Biochemist: The target is a bilaterian peptide-methionine (R)-S-oxide reductase, and the binder is a 67-residue minibinder.

Target sequence: MKSVNLARKILSNKKLSLIQLPLIIGMGSYISANYSSSFKDTKIFSEAEKPKYKKQLNKEQLKQTLSPIQYEVTQEKGTERPWTGIHLDVKNPGTFKCVVCDQDIFSSKTKFESGSGWPSFYDVVNSDRVNLIEDRSYGMRRIEVACSNCGSHLGHVFDDGPKPTGLRYCINSASLDFKPDVNKN

Starting binder: MSKEDLEYLEKLLEKLKKSKPPKGKRAEELKKFKKKLIKVIDEAIEKGELDSKQVEKFYYLFAMIPV

Modelled complex:
Amino acid sequence: MKSVNLARKILSNKKLSLIQLPLIIGMGSYISANYSSSFKDTKIFSEAEKPKYKKQLNKEQLKQTLSPIQYEVTQEKGTERPWTGIHLDVKNPGTFKCVVCDQDIFSSKTKFESGSGWPSFYDVVNSDRVNLIEDRSYGMRRIEVACSNCGSHLGHVFDDGPKPTGLRYCINSASLDFKPDVNKN
Amino acid sequence: MSKEDLEYLEKLLEKLKKSKPPKGKRAEELKKFKKKLIKVIDEAIEKGELDSKQVEKFYYLFAMIPV
């Protein structure tokens, strides 16, 4: 059966142009080599390993201080809906911090437009700010990014990012607070 | 949305995930397609047509499309 007809049926309720589908289908295949080797020199915890965290969390207090989406993301490993995060379009210079414990995680200097619908960074401010944890949930293989200080879930990292690192930290906006640099204006 | 529609969509997104990043007008068209597609997925979620595993997989594939 023809994939164009099925895609047309799914997408017609959203007023999508049929011309867009042929252009997308005609892009061809491109396979990245050595996906897992991009993390060769980095400690990746297994799901069975329990990293020790410097800050102990009181979940009852967090339910009172975090918004529902912030709690769902950081404490329950939820994923916010794409294109909804308040930090997605932040372009001001500054630092993105863990929303739970205030640890610096990402610099605005490493933020880039990925088109993914989530904030994307090609590097952390320091490798010791995150723990990388194997995530096999939902029948997938992903690398979870968690705050190294408090263990809060931030998002995932992929090896399809831009130079210089080749990495893409795909991060929930709800896991971050933004602190602008000292204002020059 | 039928089971066949969901399987087709997953396969389409897997193919797009592996595709070479487009340039120029093709990149803009792919961005528009992604934005329209998320609205379709949002409606399917609201209708209860997707379970949490399917939603998380679509979000993952969405994050991997190269634009």

How does it sit?

Structural biologist: All structures and outcomes here are computed, with no binder made or measured. The binder's third helix lies across the target, with Tyr59, Phe62 and Ala63 against target Trp118, and Tyr60 and Met64 against target Phe158. Its first two helices also reach the target's N-terminal region.

Biochemist: What does the first step, Glu56Ser, do?

Structural biologist: Predicted affinity is essentially unchanged, so the starting design remains the running best. In helix 3, the glutamate hydrogen-bonds to target Thr79, rests on Tyr138 and forms a salt bridge with Arg142. Serine only grazes Thr79, but new contacts from binder Glu29 and Tyr60 may compensate.

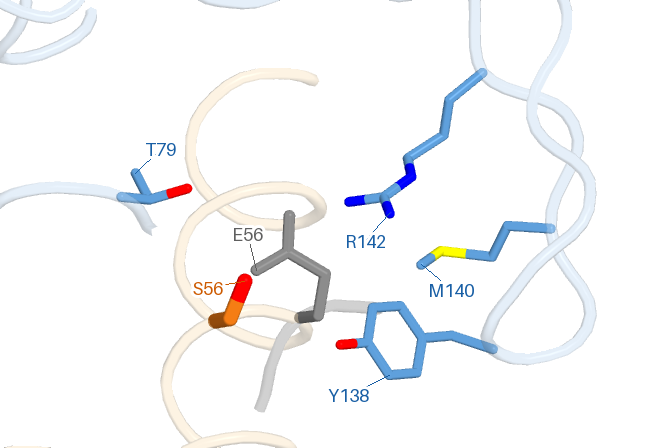
Glu56Ser near target Thr79, Tyr138 and Arg142, with the old side chain gray, the new one orange and target residues blue. These views use one predicted model apiece and draw its polar contacts as dashes; the description keeps to bonds found in a majority of the models.

Biochemist: And Tyr60Gln, one turn along?

Structural biologist: It is expected to enhance affinity and becomes the running best. Glutamine gives up tyrosine's contact with target Phe158, stays against Met140 and Arg142, and adds a hydrogen bond to Arg142. A flexible amide may suit that charged neighbor better than a ring. The binder also shifts, and its Glu56 trades the salt bridge for contacts with target Gly78 and the Thr79 backbone.

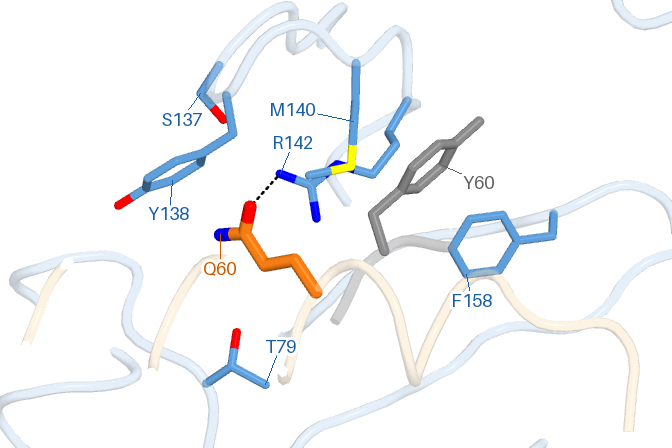
Tyr60Gln beside target Met140, Arg142 and Phe158.

Biochemist: What about Ala63Arg?

Structural biologist: It underperforms in silico and is dropped. Alanine, in helix 3, sits against target Trp118 while its backbone hydrogen-bonds to Arg168. The arginine variant has no reliable placement, and I suspect the long, charged side chain cannot fit.

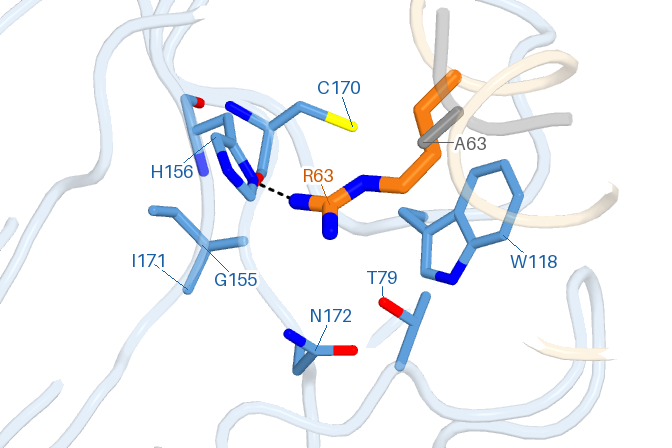
Ala63Arg near target Trp118, His156 and Cys170.

Biochemist: How does Ala63Lys compare?

Structural biologist: It brings a large predicted loss against the running best. Again no dependable pose emerges. Lysine may likewise crowd target Trp118, and it would put a positive charge near Arg168.

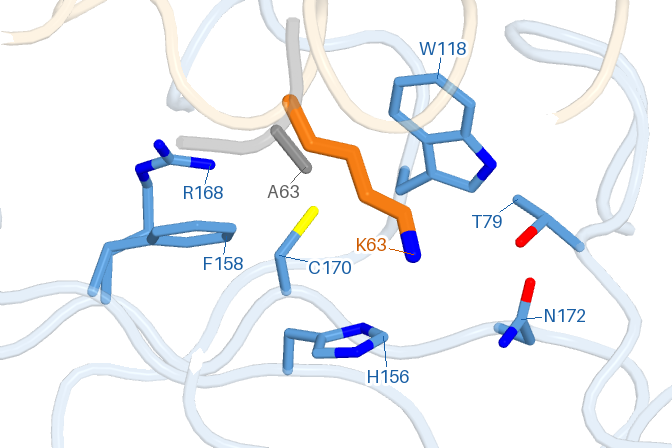
Ala63Lys near target Trp118, Phe158 and Arg168.

Biochemist: What happens with Ile65Asp?

Structural biologist: It is predicted to bind worse. The isoleucine, just past helix 3, only brushes target Arg168, and the variant's position is uncertain, so the contacts don't explain the loss.

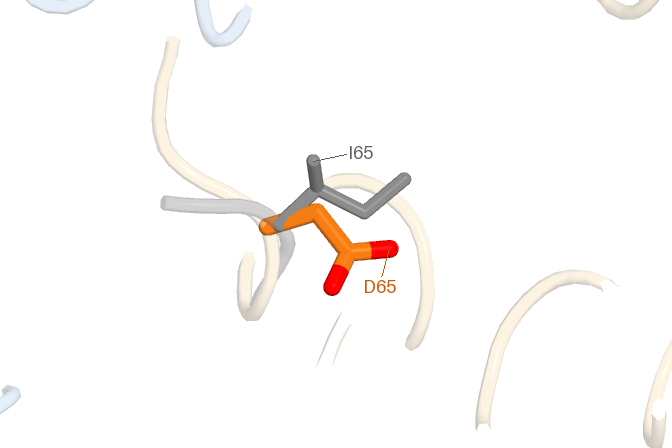
Ile65Asp, with no target residue close enough to be drawn.

Biochemist: And Leu12Ile + Glu43Thr together?

Structural biologist: The pair performs about the same in silico and isn't kept. Neither original residue, in helices 1 and 2 respectively, touches the target consistently. Isoleucine just reaches target Leu11 and threonine meets Ser3, apparently to little effect.

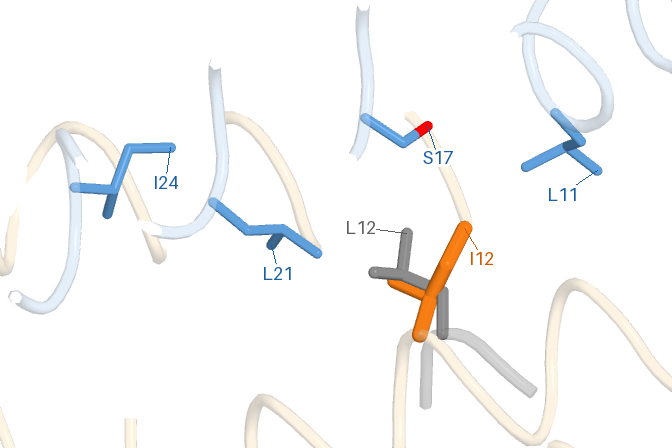
Leu12Ile near target Leu11, Leu21 and Ile24.

Biochemist: What does Phe62Trp do?

Structural biologist: It is expected to be a much weaker binder. Phenylalanine, in helix 3, lies against target Trp118, whereas the variant cannot be placed with confidence. The larger indole may not fit that space.

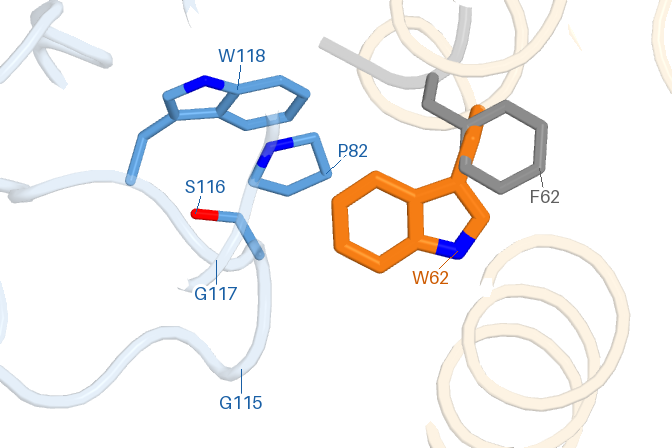
Phe62Trp beside target Pro82 and Trp118.

Biochemist: And Tyr8Phe, in helix 1?

Structural biologist: No real change is predicted, and tyrosine stays. It has no lasting target contact in the running best, while phenylalanine meets target Ala7. Binder Lys15 and Leu16 gain contacts and Lys31 loses one, with no evident net benefit.

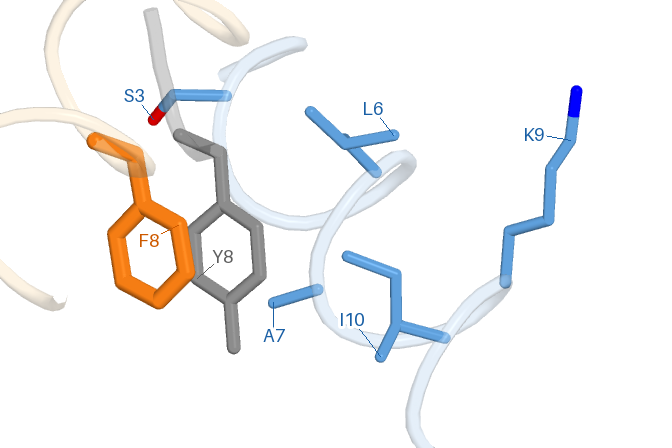
Tyr8Phe near target Leu6, Ala7 and Ile10.

Biochemist: What about Lys36Asn?

Structural biologist: It is neutral in silico and isn't carried forward. Neither side chain at this helix 2 position engages the target steadily in these models.

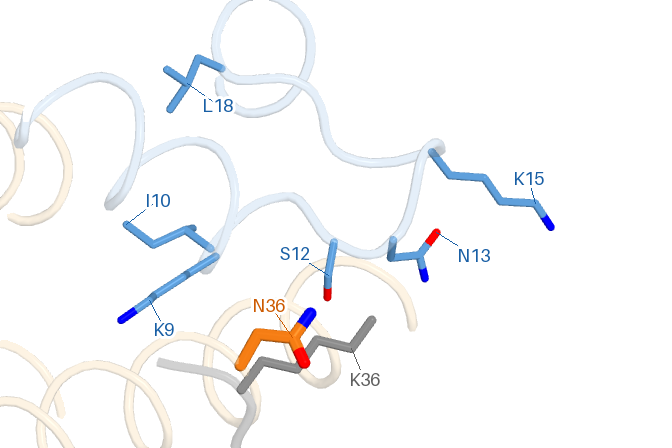
Lys36Asn near target Ile10, Asn13 and Lys15.

Biochemist: How does Ala63Val fare?

Structural biologist: It is expected to reduce affinity. The pose becomes unreliable, so alanine's contacts with target Trp118 and Arg168 have no clear replacement. Valine is uncharged, which suggests bulk alone can cause trouble here, though its branching also suits helices poorly.

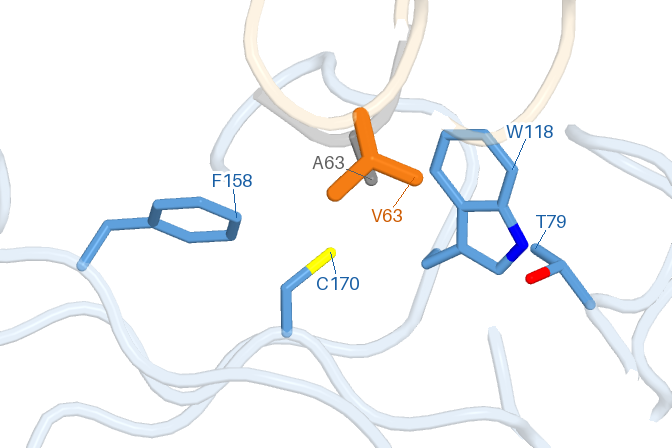
Ala63Val among target Trp118, Phe158 and Cys170.

Biochemist: And Leu12Ile + Tyr59Glu?

Structural biologist: That variant is predicted to bind far worse, with no trustworthy pose. Binder Leu12 has no regular contact, but Tyr59 in helix 3 covers target Thr79 through Pro82, plus Trp118. Glutamate would remove that broad ring and bring negative charge near target Glu80. Since Leu12Ile was tolerated in another pair, I suspect Tyr59Glu, although it isn't tried alone.

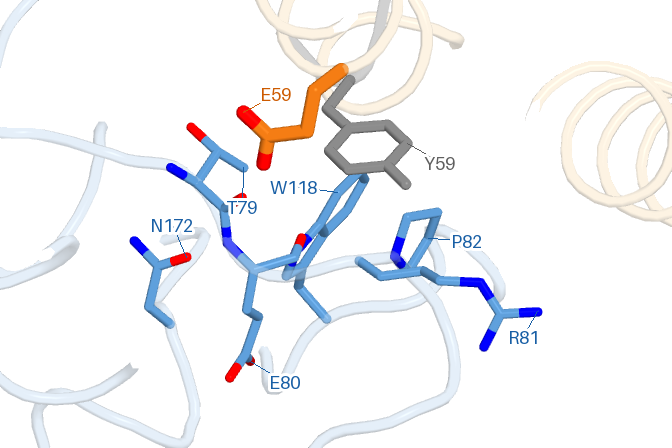
Tyr59Glu laid onto the earlier design's pose, near target Glu80, Pro82 and Trp118.

Biochemist: What does Ser19Trp do?

Structural biologist: Predicted binding stays level, so serine remains. From a binder loop, it skims target Met27 and Tyr30, whereas tryptophan rests on Pro22, Ile25 and Met27. The contacts don't reveal why that added hydrophobic packing brings no benefit.

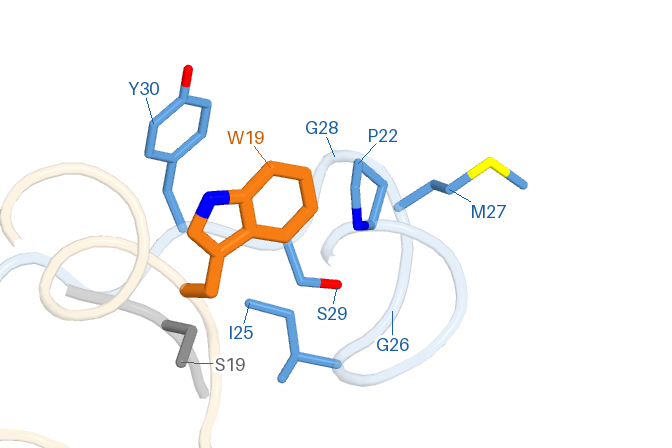
Ser19Trp near target Pro22, Ile25 and Met27.

Biochemist: And Ile38Leu + Glu56Gln?

Structural biologist: This step gives a predicted gain and becomes the running best. In helix 2, leucine keeps isoleucine's contacts with target Pro82 and Trp83 and adds Arg81. Glutamine retains glutamate's packing on target Gly78, Thr79 and Tyr138 and the hydrogen bond to the Thr79 backbone, but loses a second bond to Thr79. Leucine's shape may fit better, or shedding an unpaired charge may help; I can't separate the two.

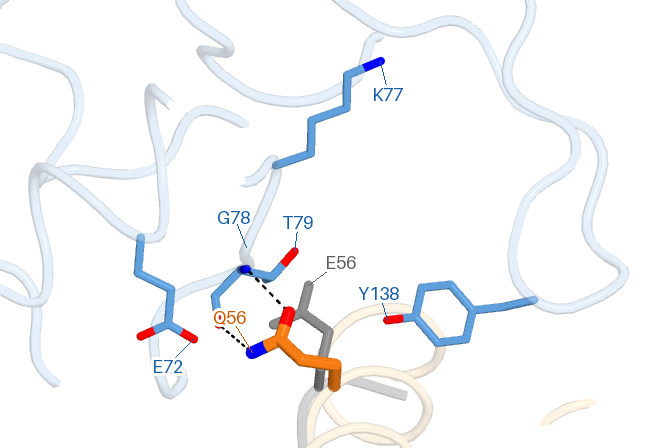
Glu56Gln beside target Gly78, Thr79 and Tyr138.

Biochemist: What about Ala63Gly?

Structural biologist: It underperforms badly in silico. The backbone hydrogen bond to target Arg168 survives, but the packing on Trp118 goes, the binder shifts, and its Pro66 leaves target Asp160. Glycine may also loosen the helix. Taken with the larger replacements, this suggests that a methyl group is the size this site accommodates.

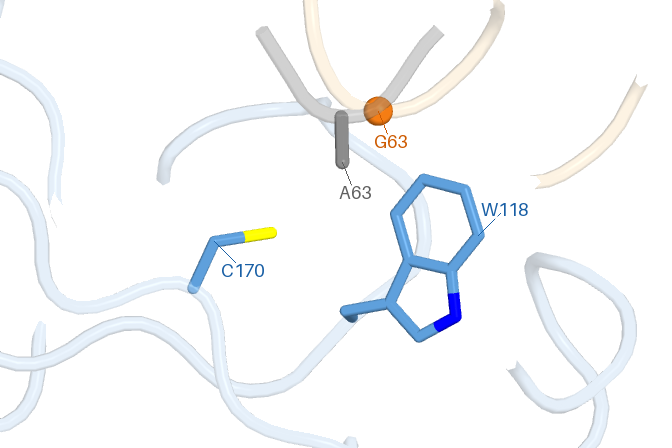
Ala63Gly beside target Trp118 and Cys170.

Biochemist: How about Lys18Leu + Leu61Val?

Structural biologist: Expected affinity hardly moves, and neither is kept. In the binder's loop, Lys18 makes a backbone hydrogen bond with target Tyr30, whereas leucine merely brushes Ser29, Tyr30 and Ile31. In helix 3, valine preserves leucine's contact with target Met140. Binder Leu38 also loses touch with target Trp83.

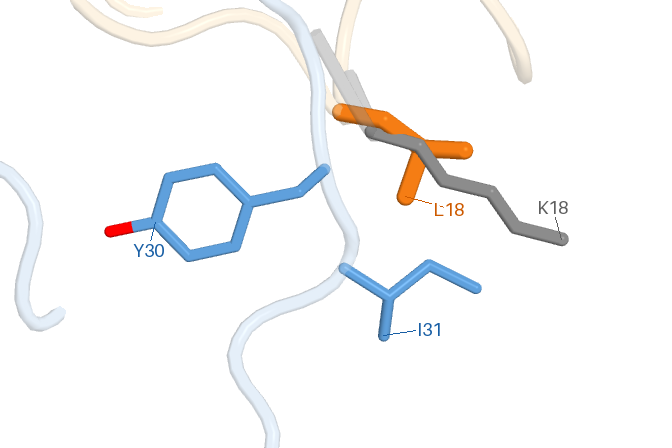
Lys18Leu near target Tyr30 and Ile31.

Biochemist: And Glu29Tyr?

Structural biologist: It is expected to be a stronger binder and takes over as the running best. The glutamate in helix 2 has no consistent partner, while tyrosine lies against target Ile24. An aromatic ring plausibly covers that hydrophobic helix surface better than a carboxylate can.

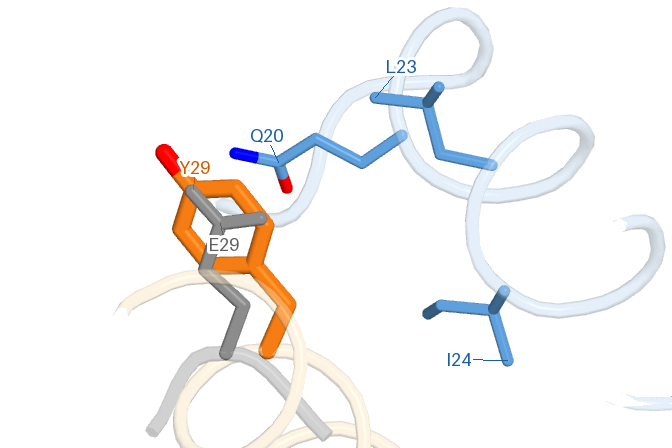
Glu29Tyr beside target Gln20, Leu23 and Ile24.

Biochemist: What does Lys18Leu + Lys36Leu do?

Structural biologist: It outperforms the running best in silico and replaces it. Beforehand, binder Lys18 touches and hydrogen-bonds to target Met27, while Lys36 now lies against target Ile10, Lys14 and Leu16 and bonds to the backbone of Leu11 and Lys14. Afterward, Leu18 only skims target Met27, Ile31 and Asp160, and Leu36 has no stable contact. Binder Lys31 regains target Gly115, but the contacts don't really explain the improvement, and neither substitution is tested alone.

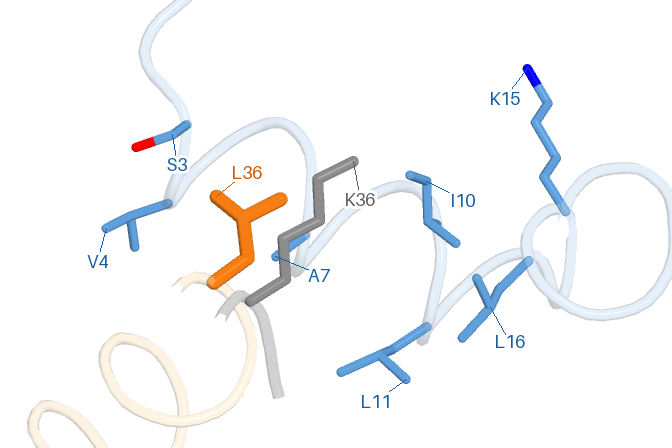
Lys36Leu near target Ile10, Leu11 and Leu16.

Biochemist: And Leu61Lys?

Structural biologist: It is predicted to bind worse and is discarded. Lysine still touches target Met140, but the binder moves. It gains N-terminal contacts, including a salt bridge from its Glu10 to target Arg8, while its Lys31, Lys57 and Met64 lose their links to target Gly115, Met140 and Arg168 respectively. Since valine was tolerated in a pair, I infer that this position prefers a nonpolar side chain.

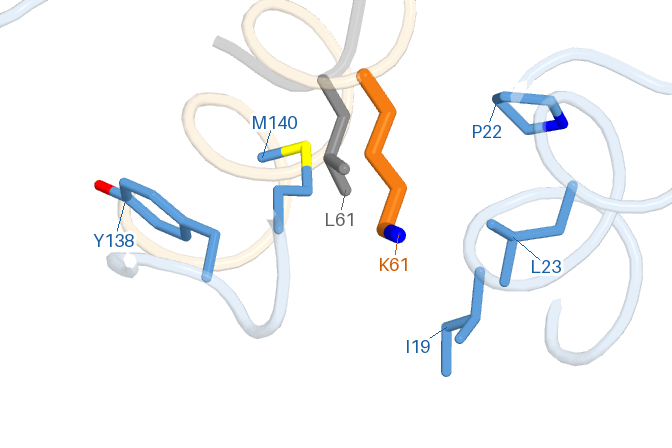
Leu61Lys near target Leu23, Tyr138 and Met140.

Biochemist: Which design comes out best overall?

Structural biologist: The one carrying Lys18Leu + Glu29Tyr + Lys36Leu + Ile38Leu + Glu56Gln + Tyr60Gln. It is predicted to bind far better than the start, with a confidently modelled interface.

Final binder: MSKEDLEYLEKLLEKLKLSKPPKGKRAEYLKKFKKLLLKVIDEAIEKGELDSKQVQKFYQLFAMIPV

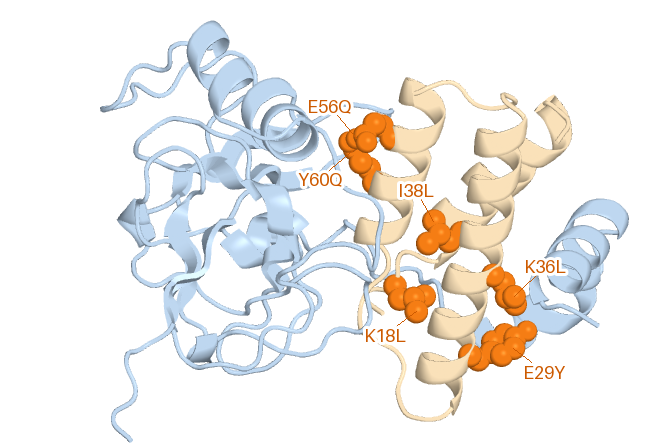
The final complex, with the target pale blue, the binder pale orange and side chains that differ from the start as orange spheres.

Biochemist: So what does this target want from a binder?

Structural biologist: The predictions favor an interface carried by helix 3. They keep binder Tyr59 spread over target Thr79 to Pro82, with Phe62 and the small Ala63 against Trp118. Binder Gln60 offers an amide to target Thr79 and Arg142, nonpolar Leu61 and Met64 cover Met140, and the backbone at 63 and 64 bonds to Arg168.

In helix 2, they favor binder Tyr29, which ends up against target Gln20 and Leu23. Leu38, on target Arg81 to Trp83, and Gln56, on Thr79, are supported only as a pair, as are the leucines at 18 and 36.

The models disfavor growing or shrinking binder Ala63, tryptophan at 62, lysine at 61, aspartate at 65 and probably glutamate at 59. Extra contacts from binder positions 8, 12, 19 and 43 to the target's N-terminal region bring no predicted advantage.